# Substitutions in a minibinder against a MoaD/ThiS family protein

The starting design is an 83-residue minibinder whose second and third helices lie against a MoaD/ThiS family protein from Acidimicrobiales.

Target sequence: MPGSAATFWVRTGFPVPISDSGPGPEVFPMAVLRLFASARDAAGTRRDVFEAETVGDVLDAACERYGPDFGAVLEISRVWLNGSDTDRGAAVAEFDEVAVLPPVSGGA

Starting binder: SEELEEEYIKKFEKKMLELMEKYPKVSKKTKEKIRKRFMTNFKKQIKGVDGDESDAEYLYKFAAKAFDAELKKARKAAIAAAQ

Co-folded model of the target and the binder:
Amino acid sequence: MPGSAATFWVRTGFPVPISDSGPGPEVFPMAVLRLFASARDAAGTRRDVFEAETVGDVLDAACERYGPDFGAVLEISRVWLNGSDTDRGAAVAEFDEVAVLPPVSGGA
Amino acid sequence: SEELEEEYIKKFEKKMLELMEKYPKVSKKTKEKIRKRFMTNFKKQIKGVDGDESDAEYLYKFAAKAFDAELKKARKAAIAAAQ
């Protein structure tokens, strides 16, 4: 038998309505951005949220939102996804947490 | 709160002392230099959590991991210098 609704919703945004052709809206995950130390200072907030598919998309959107001073801090910072090292290509899921952690060694 | 900050400062100090024991080839002088640097920065960062324990735990885990990594780097340098 061809695919179930479960298979369908795994691959694409799940269409909800049938006859009015209204599948549910296509949404990207809402990722949480956590900002510490000089990254928090540059952004003016400890936390924010972004619709994004990857860690890189979150960081790019953050740079656009906060400006070049934040971008400079980000360049020297570690980035974690859900408490672990990550890279820009890593996918984010709904409510995943991306953290920007500037150096802890006192500027070394 | 101030109580949360003090709790995590003590927690990080204890953790650094534990980690330092893992690296006997690193001199006490080098370990103390690294420890003081990390503690100074941690004290600054922990003030920014504004009593949020989740943020405090995040900072603590990151600082401990970074301190361990710095000790590993120091050990590699100490081994190389002994050759």

Helix 3 covers the target's strands around F36 and W80, helix 2 meets its V104 loop, and binder aspartates pair with target arginines. All structures and outcomes here are computed predictions, untested by experiment.

Each variant is built on and compared with the reference, the best design so far. Residues belong to the binder unless marked as the target's.

## 1. Q45W+Y58E

Problem: Q45 touches target A37, while Y58 lies against target R34, F36 and W80. Should I prioritize Q45W+Y58E?

Solution: No, predicted binding falls. No reliable pose emerges, but glutamate probably suits this aromatic patch poorly, and tryptophan may crowd position 45.

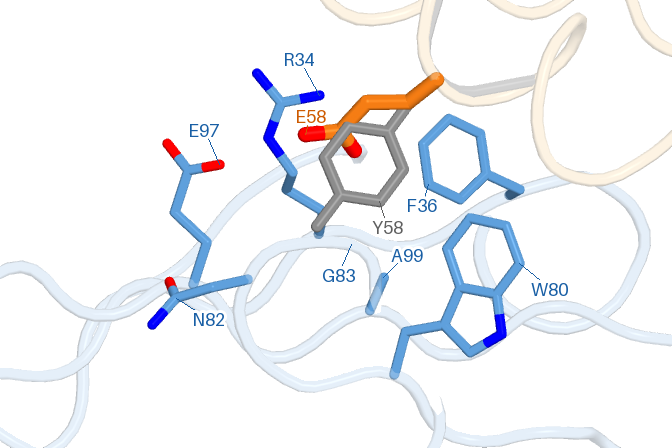
Y58E overlaid on the earlier pose near target R34, F36 and W80, with the old side chain gray, the new orange and target residues blue. Only one of the repeated predictions is pictured each time, with dashes for its possible hydrogen bonds; the text goes by what most predictions agree on, which may be fewer bonds.

## 2. D52T+D55E

Problem: D52, in a loop, and D55, on helix 3, form salt bridges with target R46 and R47; D55 also reaches target R34. Would you expect D52T+D55E to destabilise the complex?

Solution: Yes, it is likely destabilised. The new contacts are uncertain. Threonine removes a charge, and the longer glutamate may misplace another.

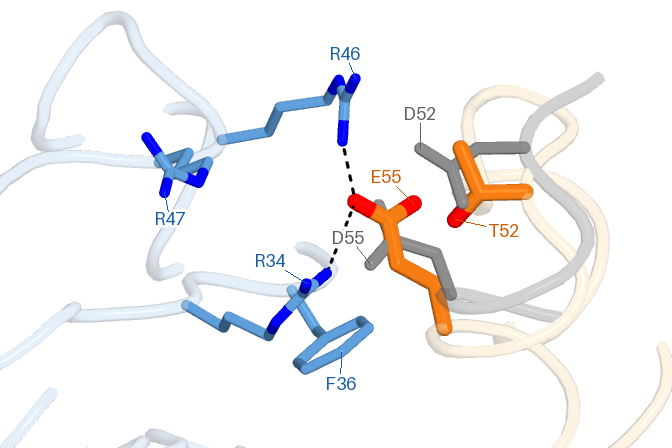
D52T+D55E beside target R34, R46 and R47.

## 3. D50K+D55N+L59V

Problem: D50 grazes target R46, D55 pairs with the arginines, and L59 brushes target F36. Is D50K+D55N+L59V a better binder than the reference?

Solution: No, it is predicted to be poorer, with no dependable placement. Losing acids and adding lysine plausibly weakens attraction to the arginine cluster.

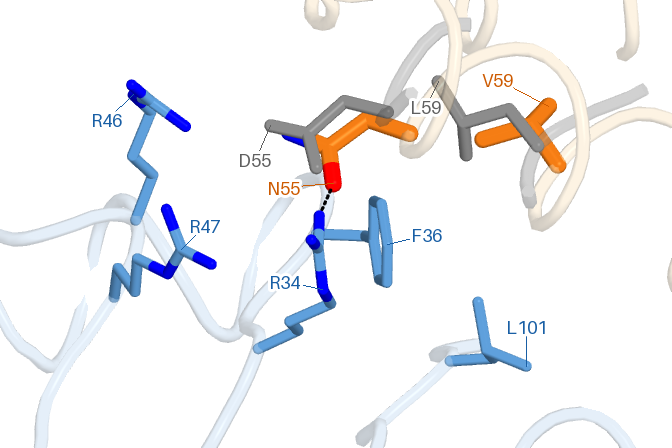
D55N+L59V near target R34, F36 and R47.

## 4. F38Y+Y58H

Problem: F38, on helix 2, rests on target V104 and S105, and Y58 covers the aromatic patch. Does F38Y+Y58H help or harm binding?

Solution: It harms predicted binding. The pose is unresolved, though both substitutions add polarity where nonpolar packing may be preferred.

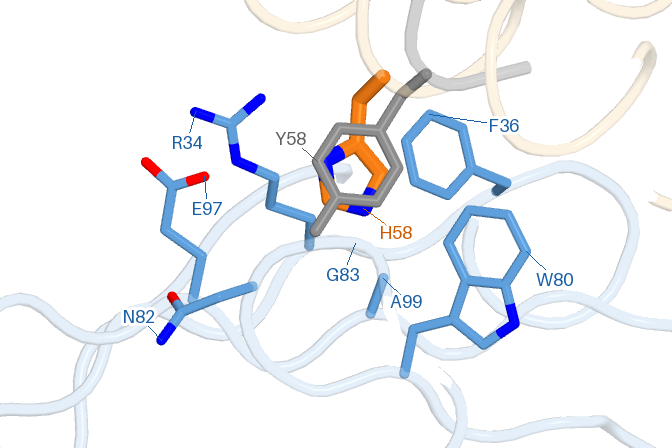
Y58H beside target R34, F36 and W80.

## 5. R37K+Y58S

Problem: R37 hydrogen-bonds to the backbone of target S105, and Y58 to that of target G83. Does R37K+Y58S bind more tightly than the reference?

Solution: No, less tightly in the prediction. Its contacts cannot be trusted, but serine is probably too small to cover target F36 and W80.

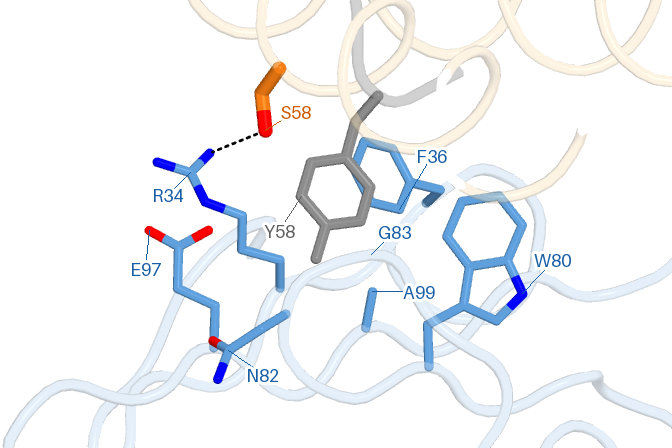
Y58S near target F36, W80 and G83.

## 6. V49F+D55A+L59F

Problem: V49's backbone hydrogen-bonds to target R46, D55 bridges the arginines, and L59 skims target F36. Is V49F+D55A+L59F worth prioritizing?

Solution: No, binding is expected to fall. No clear arrangement emerges. Alanine cannot form salt bridges, and the added rings apparently do not compensate.

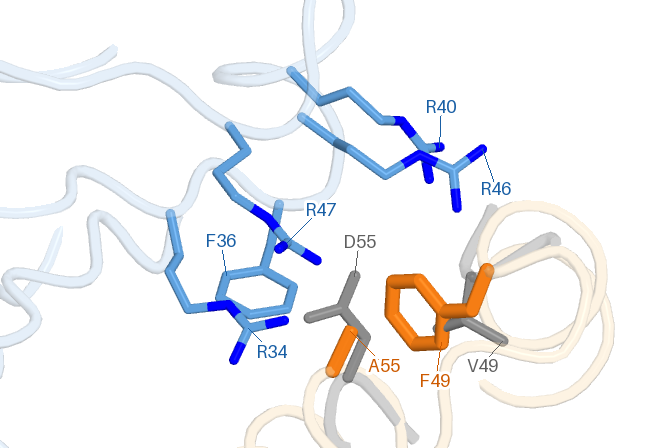
V49F+D55A near target R34, R46 and R47.

## 7. G48W+D55M+Y58W

Problem: G48's backbone hydrogen-bonds to target R40, while D55 and Y58 both contact target R34 and F36. Would G48W+D55M+Y58W destabilise the complex?

Solution: Yes, that is the prediction. Without a credible pose, the lost charge and the bulky tryptophans both remain possible causes.

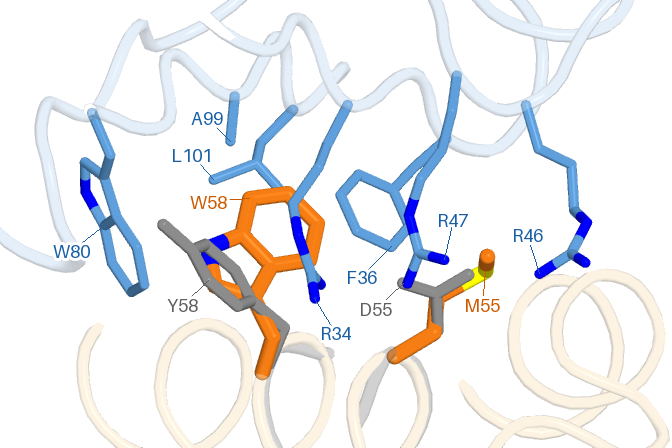
D55M+Y58W overlaid on the earlier pose near target R34, F36 and W80.

## 8. G48E+Y58L

Problem: G48, late in helix 2, meets target R40, and Y58 spans the aromatic patch. Could you check whether G48E+Y58L is the better binder?

Solution: It is predicted to be on par, so the reference stays. E48 keeps the backbone bond and adds a hydrogen bond to the backbone of target A37, but sits near the like-charged target D41. L58 still touches target R34, F36 and W80 while losing the bond to target G83. Gains and losses may cancel.

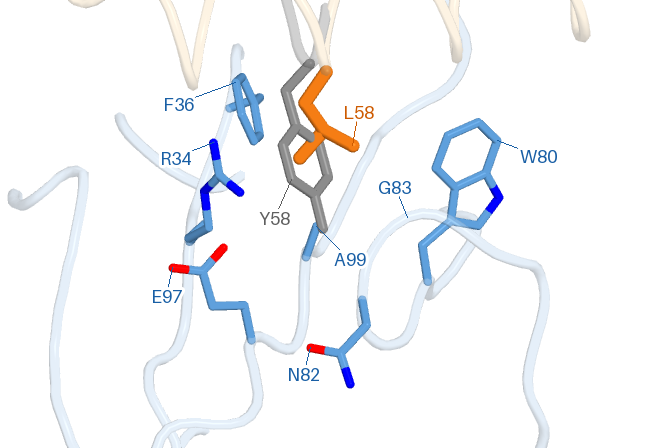
Y58L beside target F36, W80 and G83.

## 9. D50V+D55E+F62R

Problem: D50 grazes target R46, D55 holds the arginines, and F62 nestles among target R78, W80, L101 and V104. Plainly, does D50V+D55E+F62R help or harm?

Solution: It harms modelled binding. The placement is uncertain, but R62 would bring charge into a largely nonpolar site beside target R78, and E55 may fit poorly.

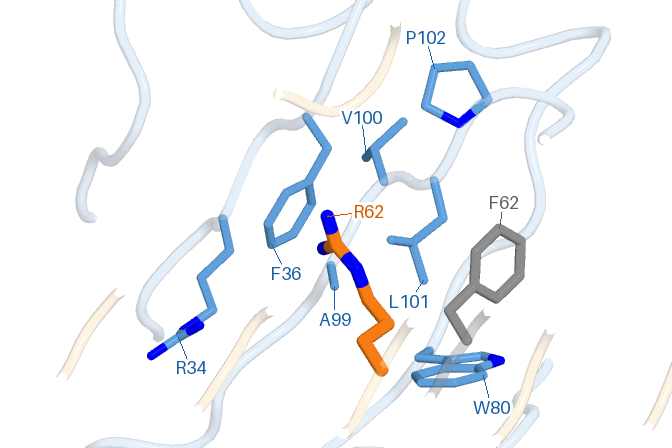
F62R overlaid on the earlier pose near target W80, L101 and P102.

## 10. N41D+F62L

Problem: N41 hydrogen-bonds to the backbone of target V104, a residue F62 also touches. Does N41D+F62L bind more tightly?

Solution: No, computed binding is weaker, with no settled pose. Aspartate lacks asparagine's hydrogen-bond donor, and leucine may fill the site less well than a flat ring.

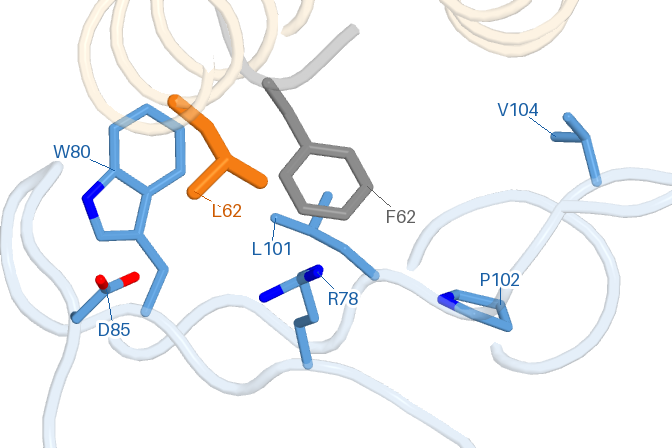
F62L among target R78, W80, L101 and V104.

## 11. Q45M+F62H

Problem: Q45 contacts target A37, and F62 sits against target R78, W80, L101 and V104. Should I prioritize Q45M+F62H?

Solution: Yes, predicted binding rises greatly, and this becomes the reference. M45 touches target V104 as well as target A37. H62 keeps the ring's packing and adds a hydrogen bond to the backbone of target P102. Elsewhere, Y58 gains a hydrogen bond to target R34, and A63 meets target V104. Wider packing and a satisfied backbone group probably help, though neither substitution is tested alone.

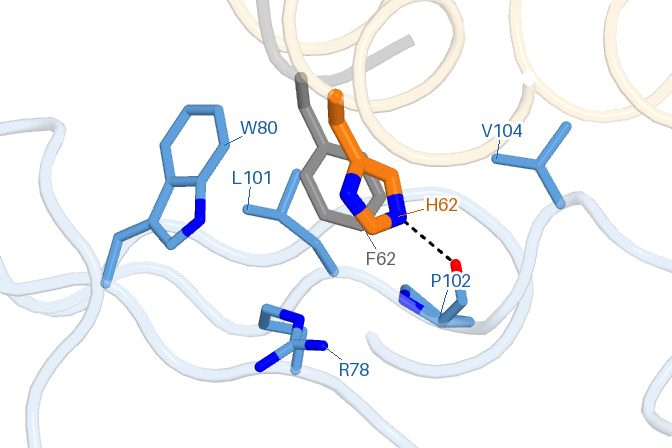
F62H among target W80, L101, P102 and V104.

## 12. F38V+L59E+K61R

Problem: F38 lies on target V104 and S105, L59 rests on target F36, and K61 brushes target W80. Would you expect F38V+L59E+K61R to destabilise the complex?

Solution: Yes, it is likely destabilised. E59 still touches target F36, and R61 lies against target W80 and bonds to the backbone of target G83. However, V38 loses steady contact, and the hydrogen bonds from R37, Y58 and H62 disappear. These losses seem to outweigh the gain.

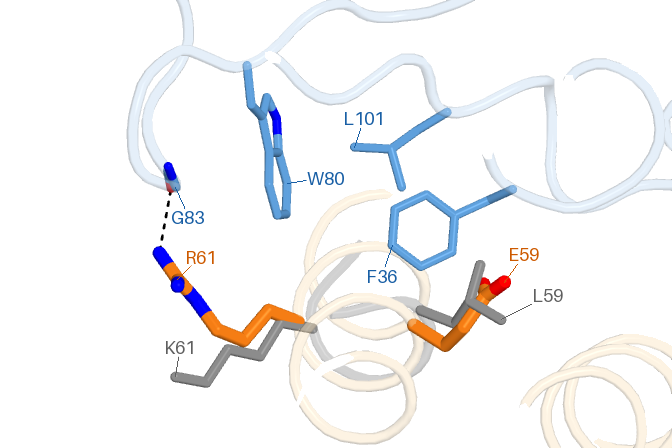
L59E+K61R near target F36, W80 and G83.

## 13. M45A+L59Y+A66R

Problem: M45 and A66 both touch target V104, and L59 contacts target F36. Is M45A+L59Y+A66R a better binder than the reference?

Solution: No, it is predicted to be far poorer. No reliable contacts explain why, but alanine may leave a gap while tyrosine and arginine crowd the interface.

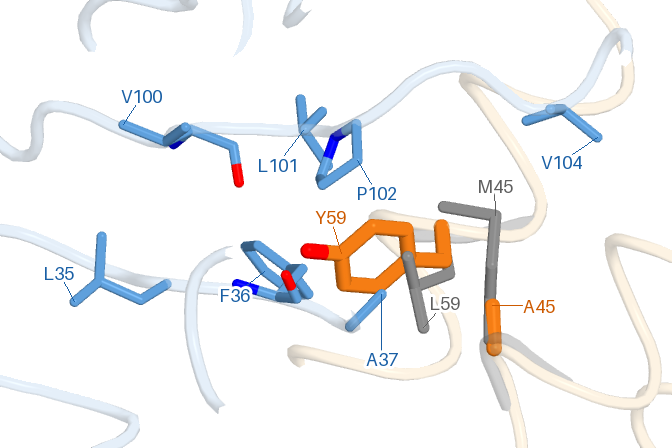
M45A+L59Y overlaid on the earlier pose near target F36, A37 and V104.

## 14. Y58I+K65E

Problem: Y58 covers the aromatic patch and bonds to target R34, while K65 forms a salt bridge with target D85. Does Y58I+K65E help or harm?

Solution: It severely harms predicted binding, leaving the pose undetermined. Reversing the charge opposite target D85 plausibly turns attraction into repulsion, although this variant does not isolate that effect.

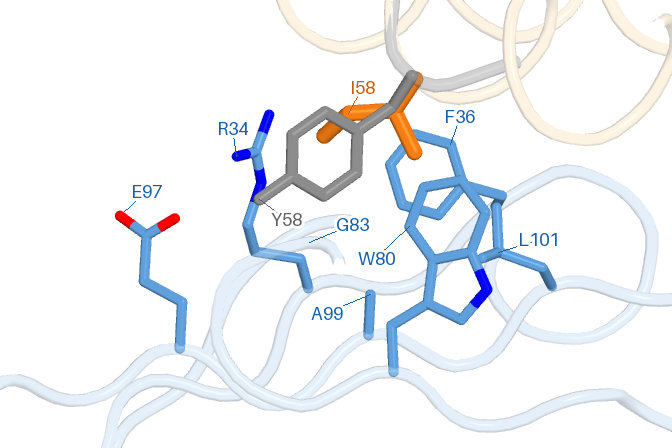
Y58I overlaid on the earlier pose near target R34, F36 and W80.

## 15. Y58R+A63I

Problem: Y58 contacts target R34, F36 and W80, and A63 sits against target V104. Does Y58R+A63I bind more tightly than the reference?

Solution: No, modelled binding is far weaker. There is no trustworthy pose, but R58 could repel target R34, and isoleucine may not fit where alanine does.

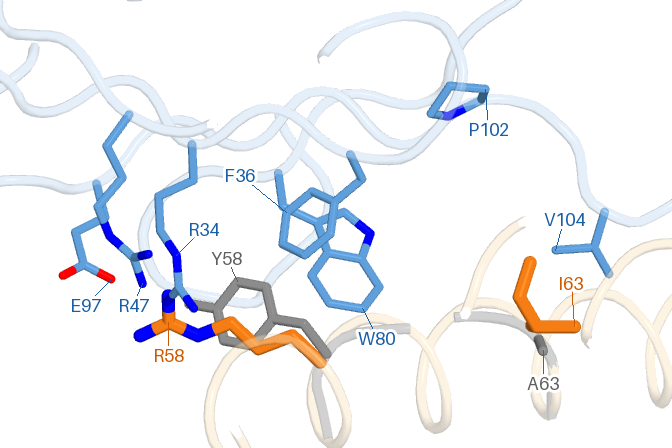
Y58R+A63I overlaid on the earlier pose near target R34, W80 and V104.

## 16. Y58I+A66S+K73E

Problem: Y58 lies on the aromatic patch, A66 touches target V104, and K73, further along helix 3, has no lasting contact. Should I prioritize Y58I+A66S+K73E?

Solution: Yes, predicted binding rises sharply, making this the reference. I58 fits against target F36, W80 and L101, S66 only grazes target V104, and E73 makes no steady contact. D52 loses its packing against target R46 but keeps the salt bridge. Isoleucine may suit the nonpolar patch, though the contacts do not fully explain so large a gain. Since variant 14 shares Y58I, K65E looks like the liability there.

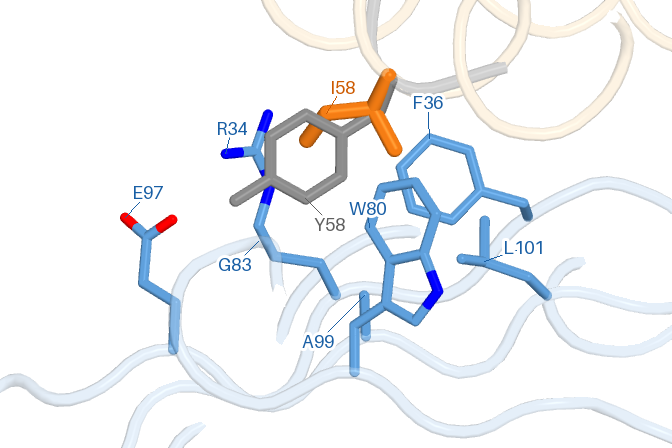
Y58I beside target F36, W80 and L101.

## 17. R37A+E57Q

Problem: R37 bonds to the backbone of target S105, while E57 has no regular target partner. Would R37A+E57Q destabilise the complex?

Solution: No, predicted stability stays about the same, and the reference is kept. Neither new residue holds a target contact, while K61 gains a hydrogen bond to the backbone of target G83. R37's bond appears dispensable, or is offset by the new one.

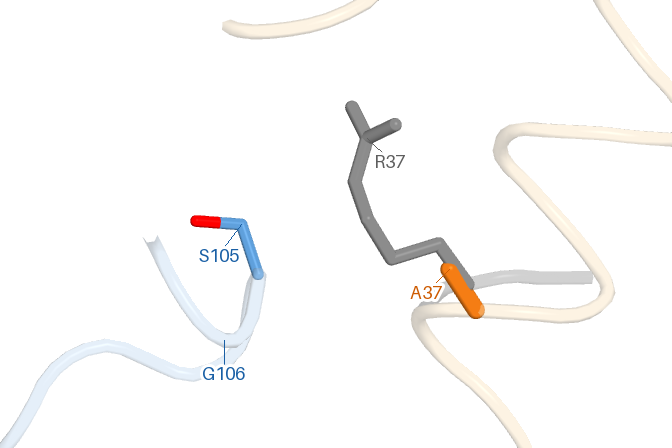
R37A near target S105 and G106.

## What the predictions favor

The best design is variant 16, which carries Q45M+Y58I+F62H+A66S+K73E. It has a confidently modelled interface and is predicted to bind far better than the start.

Final binder: SEELEEEYIKKFEKKMLELMEKYPKVSKKTKEKIRKRFMTNFKKMIKGVDGDESDAEILYKHAAKSFDAELKEARKAAIAAAQ

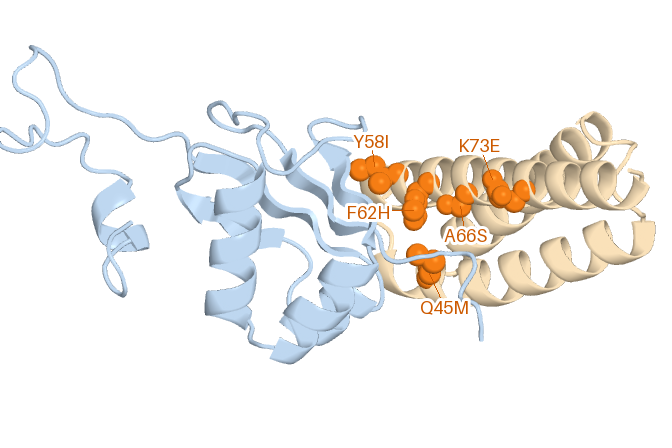
The final complex, with the target pale blue, the binder pale orange and side chains that differ from the start as orange spheres.

Because substitutions always come in groups, preferences at single positions are inferences. At the centre, the predictions favor a hydrophobic residue such as isoleucine at 58, against target F36 and W80, and histidine at 62, which both packs and bonds to the backbone of target P102. Around target V104, they favor F38's ring, N41's amide, M45's flexible nonpolar chain and a small residue at 63.

At the edges, they favor complementary charges: D52 and D55 for the target's arginines, and K65 for target D85. Every variant that replaces D55 fares worse, even with glutamate. The predictions also argue against charged or small polar residues at 58, arginine at 62, added bulk at 59, 63 or 66, and an acid at 65.